# A nanobody against a sea star ubiquitin-like protein

The target is a ubiquitin-like domain-containing protein from a sea star (Asteroidea), and the binder is a nanobody, numbered sequentially along its chain.

Target sequence: MSEQVPKQSTDVKDKSNDQILVKVRGQDNSIIQFKIKKGTPFRKLMCAYCEKQGVQLDIMRFRFDGVAIGHNDTPRSIDIEDDDTIEAYMPQTGGQWSRH

Starting nanobody: EVQLVESGGGVVQPGGSLRLSCAASGSNFRLSNIAWYRQAPGKQRELVALIDTERRIESADSVKGRFTISRVNAKDTVYLQMNSLRPEDTALYYCYMEPLFTGFSILYWGQGTLVTVSS

Predicted complex (target, then binder):
């Protein structure tokens, strides 16, 4: 049991294997921390992040390890590990903000 | 909006005592696990003590017997009674609140209150 997953300590029903801590880092380097079960879709995390930031969900994008995360992805489906970081950003809108 | 405000930090001599308080607002405090973490300069933030919704307590080995966490749900407040303080207890102490976990929760942190133990 212990040697197949270096972070695991037991093969009994281990709560740490079912849930993880996930950080979301914004473009300003701010971090919001979440606890999430490995089978829970990221939609709740994404909605909570956007609500706290005061932005609409449809304008925010999320990536893990360079790969875009969809609302129905789960920690298990993208193989994210405990204490890993998701990057949140808004795609650049053409020209409007760079005109200065 | 959830806010955690720590207080009670200060300068104290070795062997002394302090009591930290953390007042929560905008939250369902009684349905949350509450903890104190600390971070000394140049070190990682570490758990000091946690008290869950049923008042079960977990404490770091380094503080067992010296620090006692408690909660008063009627006041939305958690306390850390720190006795027999040592210089190595010097750190910024953070309040942490984790709402009852049913598969997803946002985690909340306070701004911290400084504890300095020196002669």

The starting site is an exposed target strand, roughly Ile32 to Ile36, and the helix beside it. The nanobody's CDR3 loop runs along that strand, with Gly103, Ser105 and Leu107 making backbone hydrogen bonds to the target's Lys37, Lys35 and Gln33. Between strand and helix, the binder's Phe104 rests against the target's Phe34, Lys44, Leu45 and Ala48.

All structures, and all verdicts on whether binding rises, falls or holds, are computed rather than measured. Each candidate is built on and compared with the template, the best design so far.

1. Under Leu107 to Asn, in CDR3, predicted binding is much worse. Leucine packs against the target's Gln33 and Phe34 while its backbone pairs with Gln33. With asparagine, no reliable complex emerges. A small polar amide is probably a poor cover for this surface, and it may leave the backbone pairing more exposed to water.

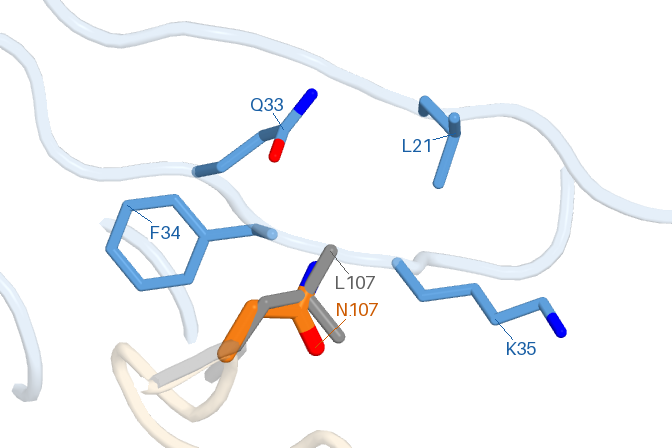
Leu107 to Asn, laid onto the template's pose near target Leu21, Gln33, Phe34 and Lys35, with the old side chain gray, the new one orange and the target's residues blue. The close-ups each come from a single predicted structure, whose polar contacts are dashed; the text follows the consensus of the predictions, so the two can differ.

2. Here Ile34 to Leu in CDR1 is examined together with Glu54 to Tyr, Ile57 to Thr and Glu58 to Lys in CDR2. Predicted binding is diminished. None of these positions holds a steady target contact before or after, although the binder shifts on the target. The contacts do not explain the loss, and no single substitution can be blamed.

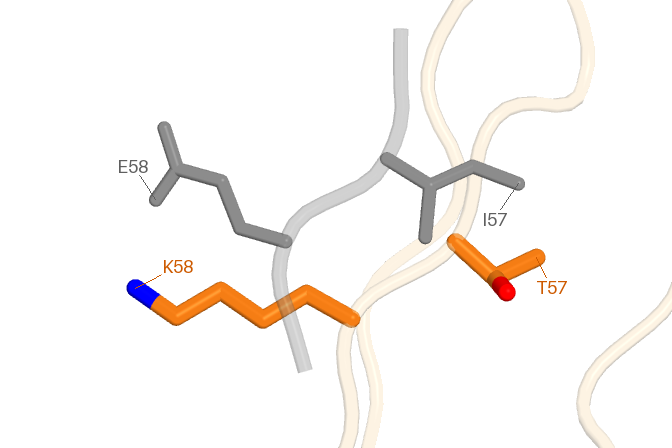
Glu58 to Lys and Ile57 to Thr, with no target residue close enough to be drawn.

3. The Leu107 to Val change is about neutral for predicted binding. Valine keeps the backbone bond to the target's Gln33 and the packing on Gln33 and Phe34, and it also reaches Leu21. The pose adjusts, with the binder's Ile106 trading target Ile32 for Lys52. Set beside asparagine, this suggests that nonpolar character matters more at 107 than exact shape. The template keeps leucine.

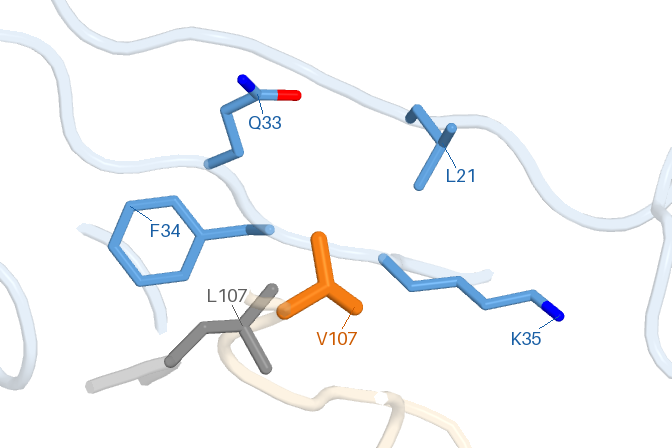
Leu107 to Val, with target Leu21, Gln33, Phe34 and Lys35.

4. Modeling suggests that, upon Gly103 to Pro in CDR3, the binder loses much of its affinity. Glycine's backbone hydrogen-bonds to the target's Lys37 and Thr40, whereas the proline candidate has no dependable placement. Proline lacks an amide hydrogen and restricts the backbone, and either property could disrupt this part of the loop.

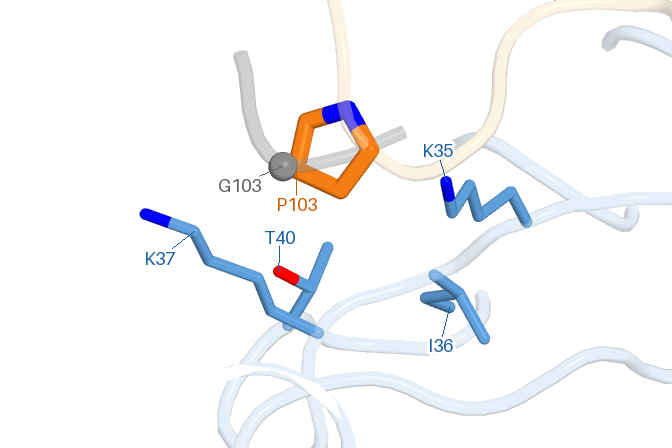
Gly103 to Pro, laid onto the template's pose near target Lys35, Ile36, Lys37 and Thr40.

5. Thr53 to Ile and Arg55 to Gly in CDR2, with Tyr96 to Arg in CDR3, are together a predicted gain for binding. Positions 53 and 55 make no lasting contact in either form. Tyr96 makes none either, but arginine forms a salt bridge with the target's Asp14, at the price of lying near the like-charged Lys35. The pose shifts and the framework engages the target's N-terminal loop: binder Tyr37 hydrogen-bonds to Asp14 and Leu47 packs on Val12, though Asp61 comes close to another acid, target Asp11. This second patch plausibly explains the gain, but the three substitutions share the credit here. The candidate becomes the template.

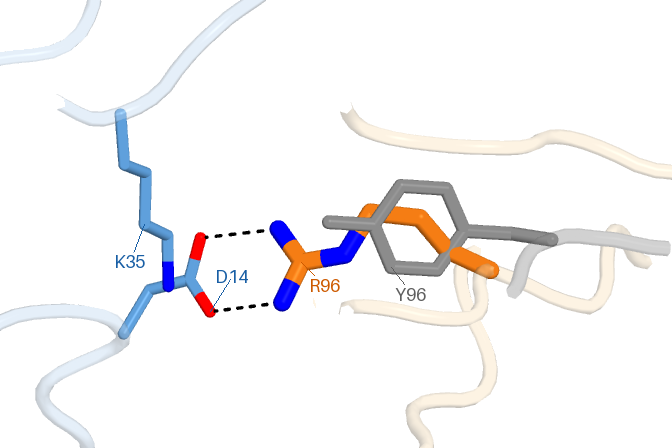
Tyr96 to Arg, with target Asp14 and Lys35.

6. In the Gly103 to Asp variant, the binder's modeled hold on the target is much weaker. The contacts look attractive: aspartate keeps the backbone bond to the target's Lys37, packs on Thr40 where glycine had a hydrogen bond, and adds a salt bridge to Lys44. They do not account for so large a loss. Perhaps the loop, as it stands in this template, pays to give up glycine's flexibility.

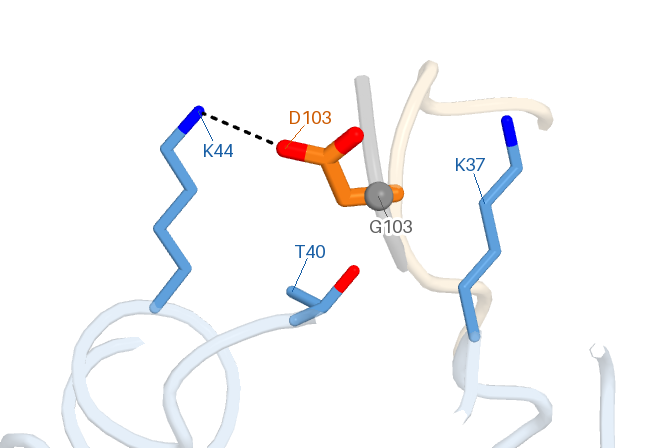
Gly103 to Asp, with target Lys37, Thr40 and Lys44.

7. Under Arg96 to Tyr, which restores the starting residue, predicted binding is worse. The salt bridge to target Asp14 disappears, the pose moves, and the binder's Tyr37 and Leu47 release Asp14 and Val12. Because Ile53 and Gly55 remain, this isolates the arginine as a contributor to the earlier gain and suggests that it anchors the whole second patch.

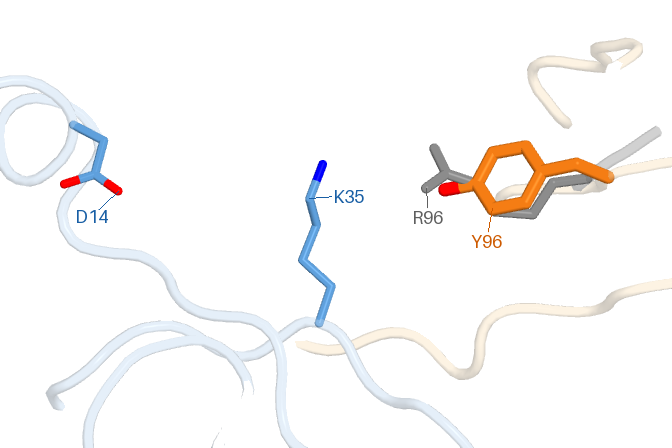
Arg96 to Tyr, with target Asp14 and Lys35.

8. Here Arg96 to Lys is examined, and predicted binding is sharply diminished. Lysine keeps the positive charge yet finds no stable partner on the target. Again the binder shifts and the framework loses Asp14 and Val12. Charge alone seems insufficient: arginine's longer reach and flat guanidinium group, which can offer a carboxylate two hydrogen bonds, probably matter.

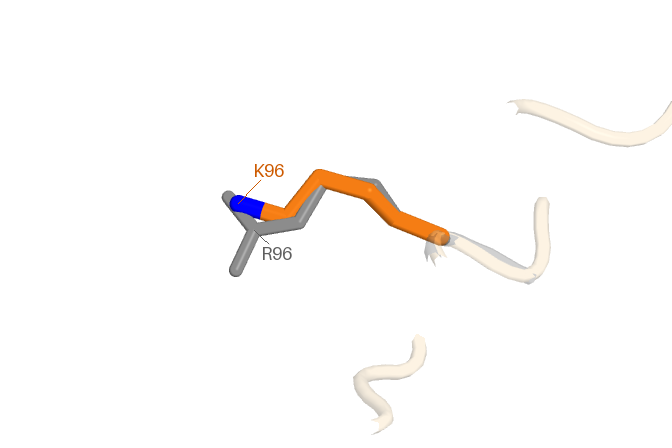
Arg96 to Lys, with the old binder laid onto the new pose and no target residue close enough to be drawn.

9. The Pro99 to Leu change in CDR3 helps predicted binding. Neither residue steadily touches the target, and elsewhere the binder actually gives up Glu1's salt bridge to target Lys52 and Ile106's packing on target Ile32. The contacts therefore offer no explanation, though removing proline may let the loop settle more comfortably. Leu99 is carried forward.

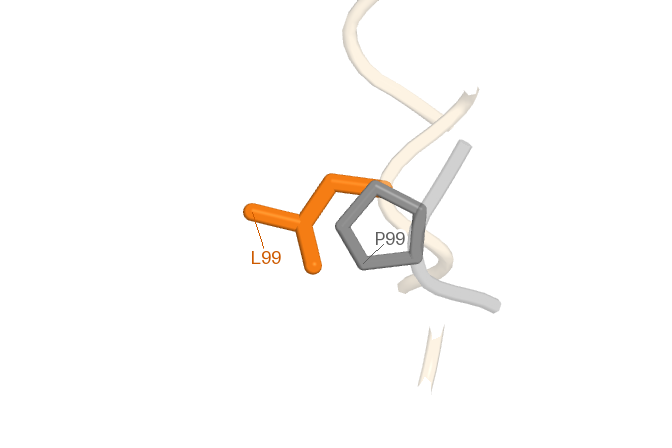
Pro99 to Leu, with no target residue close enough to be drawn.

10. Modeling suggests that, upon Arg96 to Lys, Phe104 to Val, Ser105 to Gly and Ile106 to Asn, the binder loses a great deal of affinity. No convincing pose remains. In the template, these CDR3 residues respectively bridge to target Asp14, fill the groove between strand and helix, pair with the Lys35 backbone and cover Phe34. Lys96 was already costly alone, and smaller or more polar residues on the hydrophobic patch probably add to the damage.

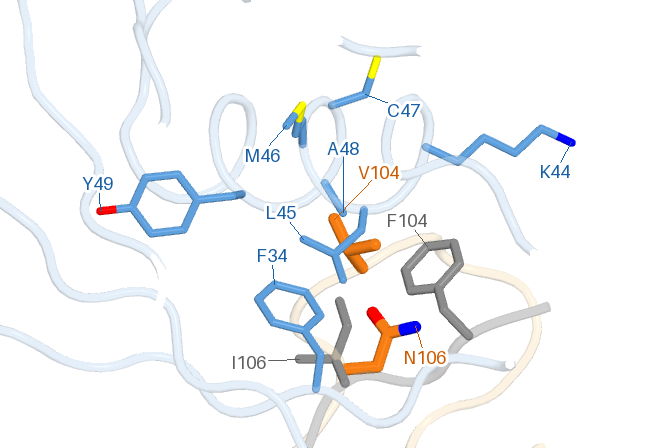
Phe104 to Val and Ile106 to Asn, laid onto the template's pose near target Phe34 and the stretch from Lys44 to Tyr49.

11. Gly103 to Leu, Phe104 to Tyr and Leu107 to His are together a large predicted loss for binding. The template uses these positions to bond with the target's Lys37 backbone, occupy the groove and lie against Gln33 and Lys35. The candidate cannot be placed with confidence. Bulk at 103, a hydroxyl in the groove and polarity at 107 are all plausible causes, and they cannot be separated.

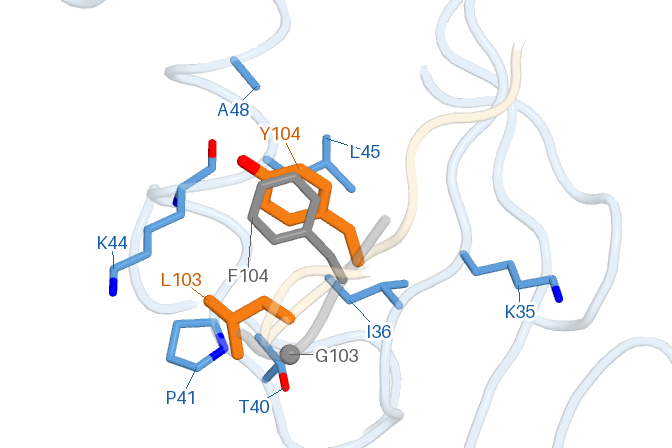
Phe104 to Tyr and Gly103 to Leu, laid onto the template's pose near target Lys35, Ile36, Thr40, Lys44, Leu45 and Ala48.

12. In the variant with Arg96 to His, Glu98 to Thr and Phe104 to Leu, the binder's computed hold is far weaker. His96 and Thr98 lose the salt bridges their predecessors made to target Asp14 and Lys35. Leu104 retains most of the groove contacts but no longer reaches Ala48. In the shifted pose, the binder's Thr102 gains a backbone hydrogen bond to target Lys44, while the framework lets go of Val12 and Asp14. The lost charge pairs look the likeliest cause, although leucine may contribute.

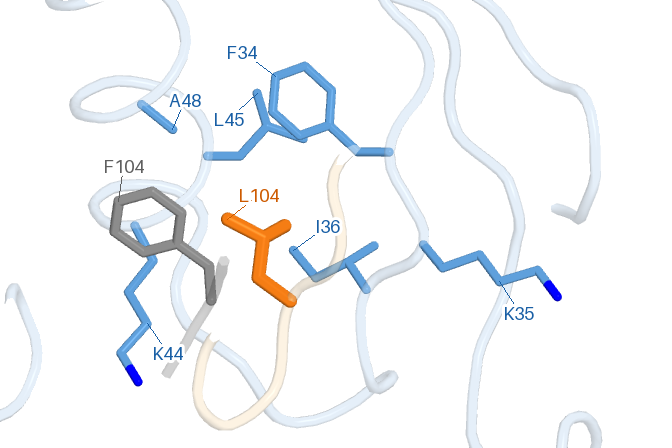
Phe104 to Leu, with target Phe34, Lys35, Ile36, Lys44, Leu45 and Ala48.

13. Under Leu50 to Arg in CDR2, with Gly103 to Ala, Phe104 to Ile and Ser105 to Arg in CDR3, predicted binding is much worse. Leu50 only grazes the target's Val12 and Lys13, while the other three hold the strand and groove. No trustworthy complex is found for the candidate. Two new arginines near target Lys13 and Lys35 could be repelled, and isoleucine may fill the groove less well than an aromatic ring.

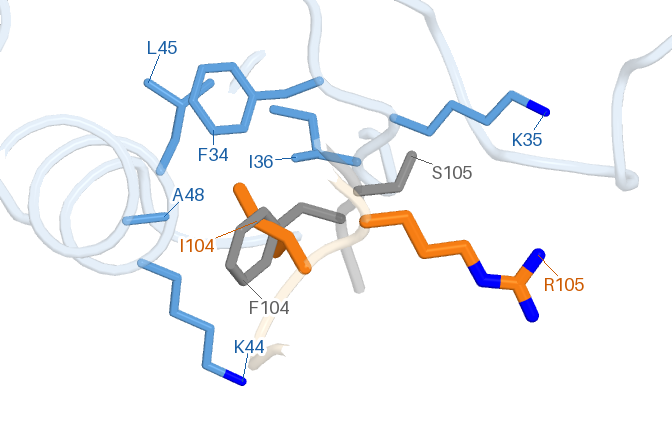
Phe104 to Ile and Ser105 to Arg, with target Phe34, Lys35, Ile36, Lys44, Leu45 and Ala48.

14. Here Ile34 to Leu, Glu54 to Tyr, Thr102 to Pro and Gly103 to Asp are examined together. Predicted binding is enhanced. The first three positions have no steady contact before or after. Asp103 gives up glycine's backbone bond to target Lys37, but packs on Thr40 and Lys44 and forms a salt bridge with Lys44; the binder's Leu107 also stops packing on Lys35. The same aspartate was very costly in candidate 6, so context evidently matters. Pro102, or the Leu99 acquired since, may shape the loop to accommodate it, but nothing isolates that effect. All four substitutions enter the template.

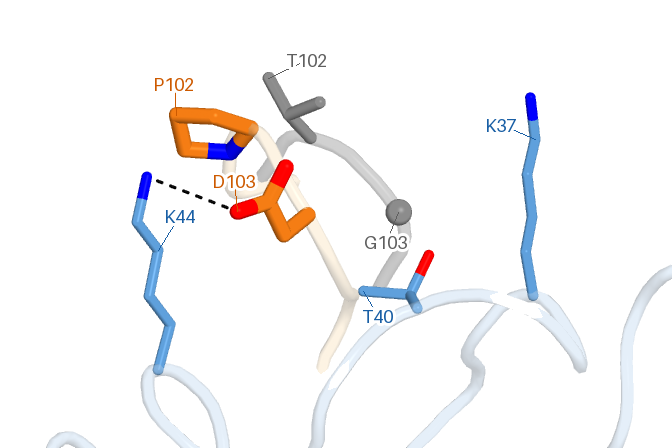
Gly103 to Asp and Thr102 to Pro, with target Lys37, Thr40 and Lys44.

15. The combined change of Leu50 to Tyr, Glu98 to Asp, Ser105 to Asp and Tyr108 to Pro badly hurts predicted binding. In the template, Leu50 packs on target Val12, Glu98 and Ser105 hold Lys35 by its side chain and backbone, and Tyr108 hydrogen-bonds to Lys52. The candidate yields no credible pose. Asp98 may be too short for the salt bridge, and proline may distort the end of the paired strand, but the blame cannot be assigned.

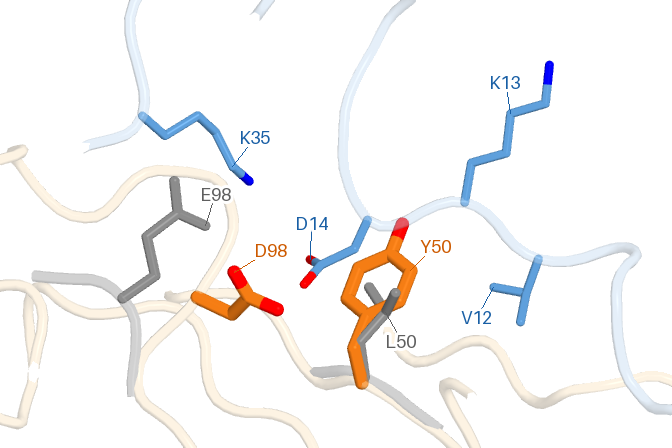
Glu98 to Asp and Leu50 to Tyr, laid onto the template's pose near target Val12, Lys13, Asp14 and Lys35.

16. Modeling suggests that, upon Phe104 to His, Ile106 to Leu and Tyr108 to Leu, the binder's affinity falls steeply. Histidine still meets the target's Phe34, Lys44 and Ala48 but loses Ile36 and Leu45. Leu106 keeps Phe34 and adds Lys52, while Leu108 merely brushes the Lys52 to which tyrosine was hydrogen-bonded. As the pose shifts, binder Leu107 picks up target Leu21 and Lys35, and framework packing on Asp11 and Asp14 is lost. A smaller, more polar ring in the groove is a reasonable suspect, though it does not act alone here.

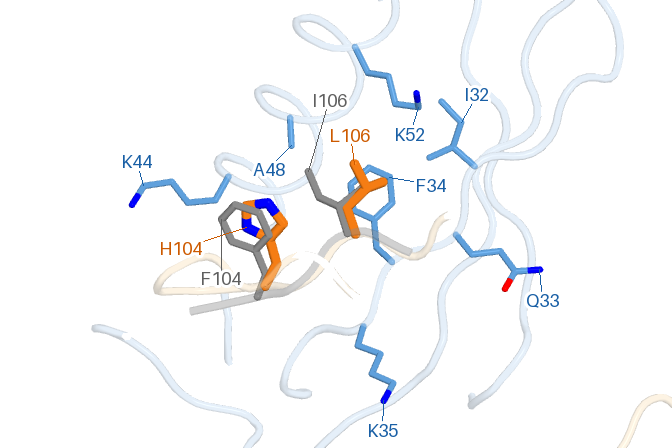
Phe104 to His and Ile106 to Leu, with the old binder laid onto the new pose near target Ile32 to Lys35, Lys44, Ala48 and Lys52.

17. Arg30 to Ala in CDR1, Glu58 to Lys, Arg96 to Tyr and Asp103 to Gly are together a predicted loss for binding. Position 30 has no steady contact either way, and Lys58 loses glutamate's packing on target Val12. Tyr96 hydrogen-bonds to Lys35 instead of bridging to Asp14, and Gly103 recovers the Lys37 backbone bond but gives up the Lys44 salt bridge. The pose moves, with binder Leu107 gaining target Phe34 and Lys35 while the framework loses Val12 and Asp14. That release matches the earlier replacements of Arg96.

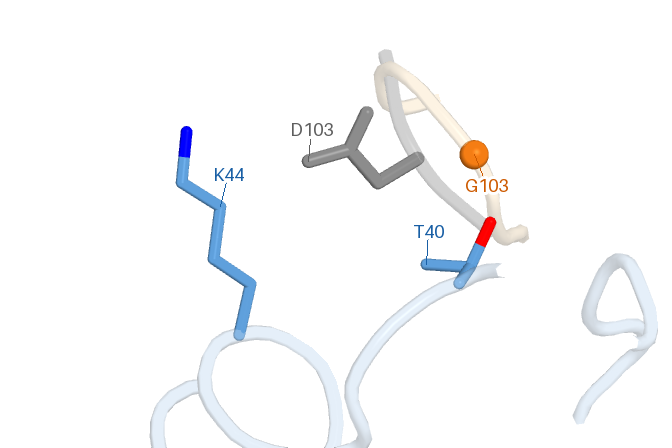
Asp103 to Gly, with target Thr40 and Lys44.

The best design overall is candidate 14, which is predicted to bind far better than the starting nanobody and has a confidently modeled interface. It carries Leu34, Ile53, Tyr54, Gly55, Arg96, Leu99, Pro102 and Asp103.

Final nanobody: EVQLVESGGGVVQPGGSLRLSCAASGSNFRLSNLAWYRQAPGKQRELVALIDIYGRIESADSVKGRFTISRVNAKDTVYLQMNSLRPEDTALYYCRMELLFPDFSILYWGQGTLVTVSS

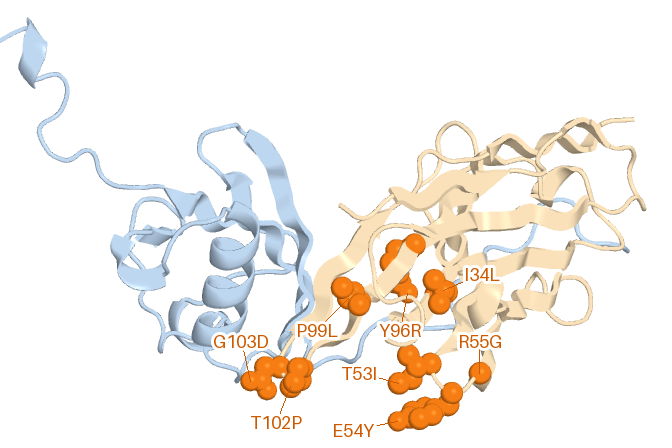
The final complex, with the target pale blue, the binder pale orange and the side chains that differ from the start as orange spheres.

The predictions favor a CDR3 that pairs with the target's exposed strand, through the backbones of binder Ser105 and Leu107, and covers the neighboring hydrophobic surface. Phenylalanine at 104 occupies the groove formed by target Phe34, Ile36, Lys44, Leu45 and Ala48; every candidate replacing it fares much worse, though always with other substitutions present. Ile106 covers target Phe34, and 107 suits a nonpolar residue such as leucine or valine.

Around that core, the predictions favor well-placed polar partners. Arginine at 96 has the clearest support, bridging to target Asp14 and apparently helping binder Tyr37 and Leu47 engage the N-terminal loop, where Leu50 and Glu58 also pack on Val12. The best design pairs Glu98 with target Lys35, Tyr108 with Lys52 and Trp109 with Gln33. Leucine is preferred to proline at 99, despite making no steady contact. Aspartate at 103 pairs with target Lys44, but is favored only in the later background that includes Leu99 and Pro102.

The predictions argue against lysine or tyrosine at 96, proline at 103, asparagine at 107, and changing several of the strand and groove residues at once.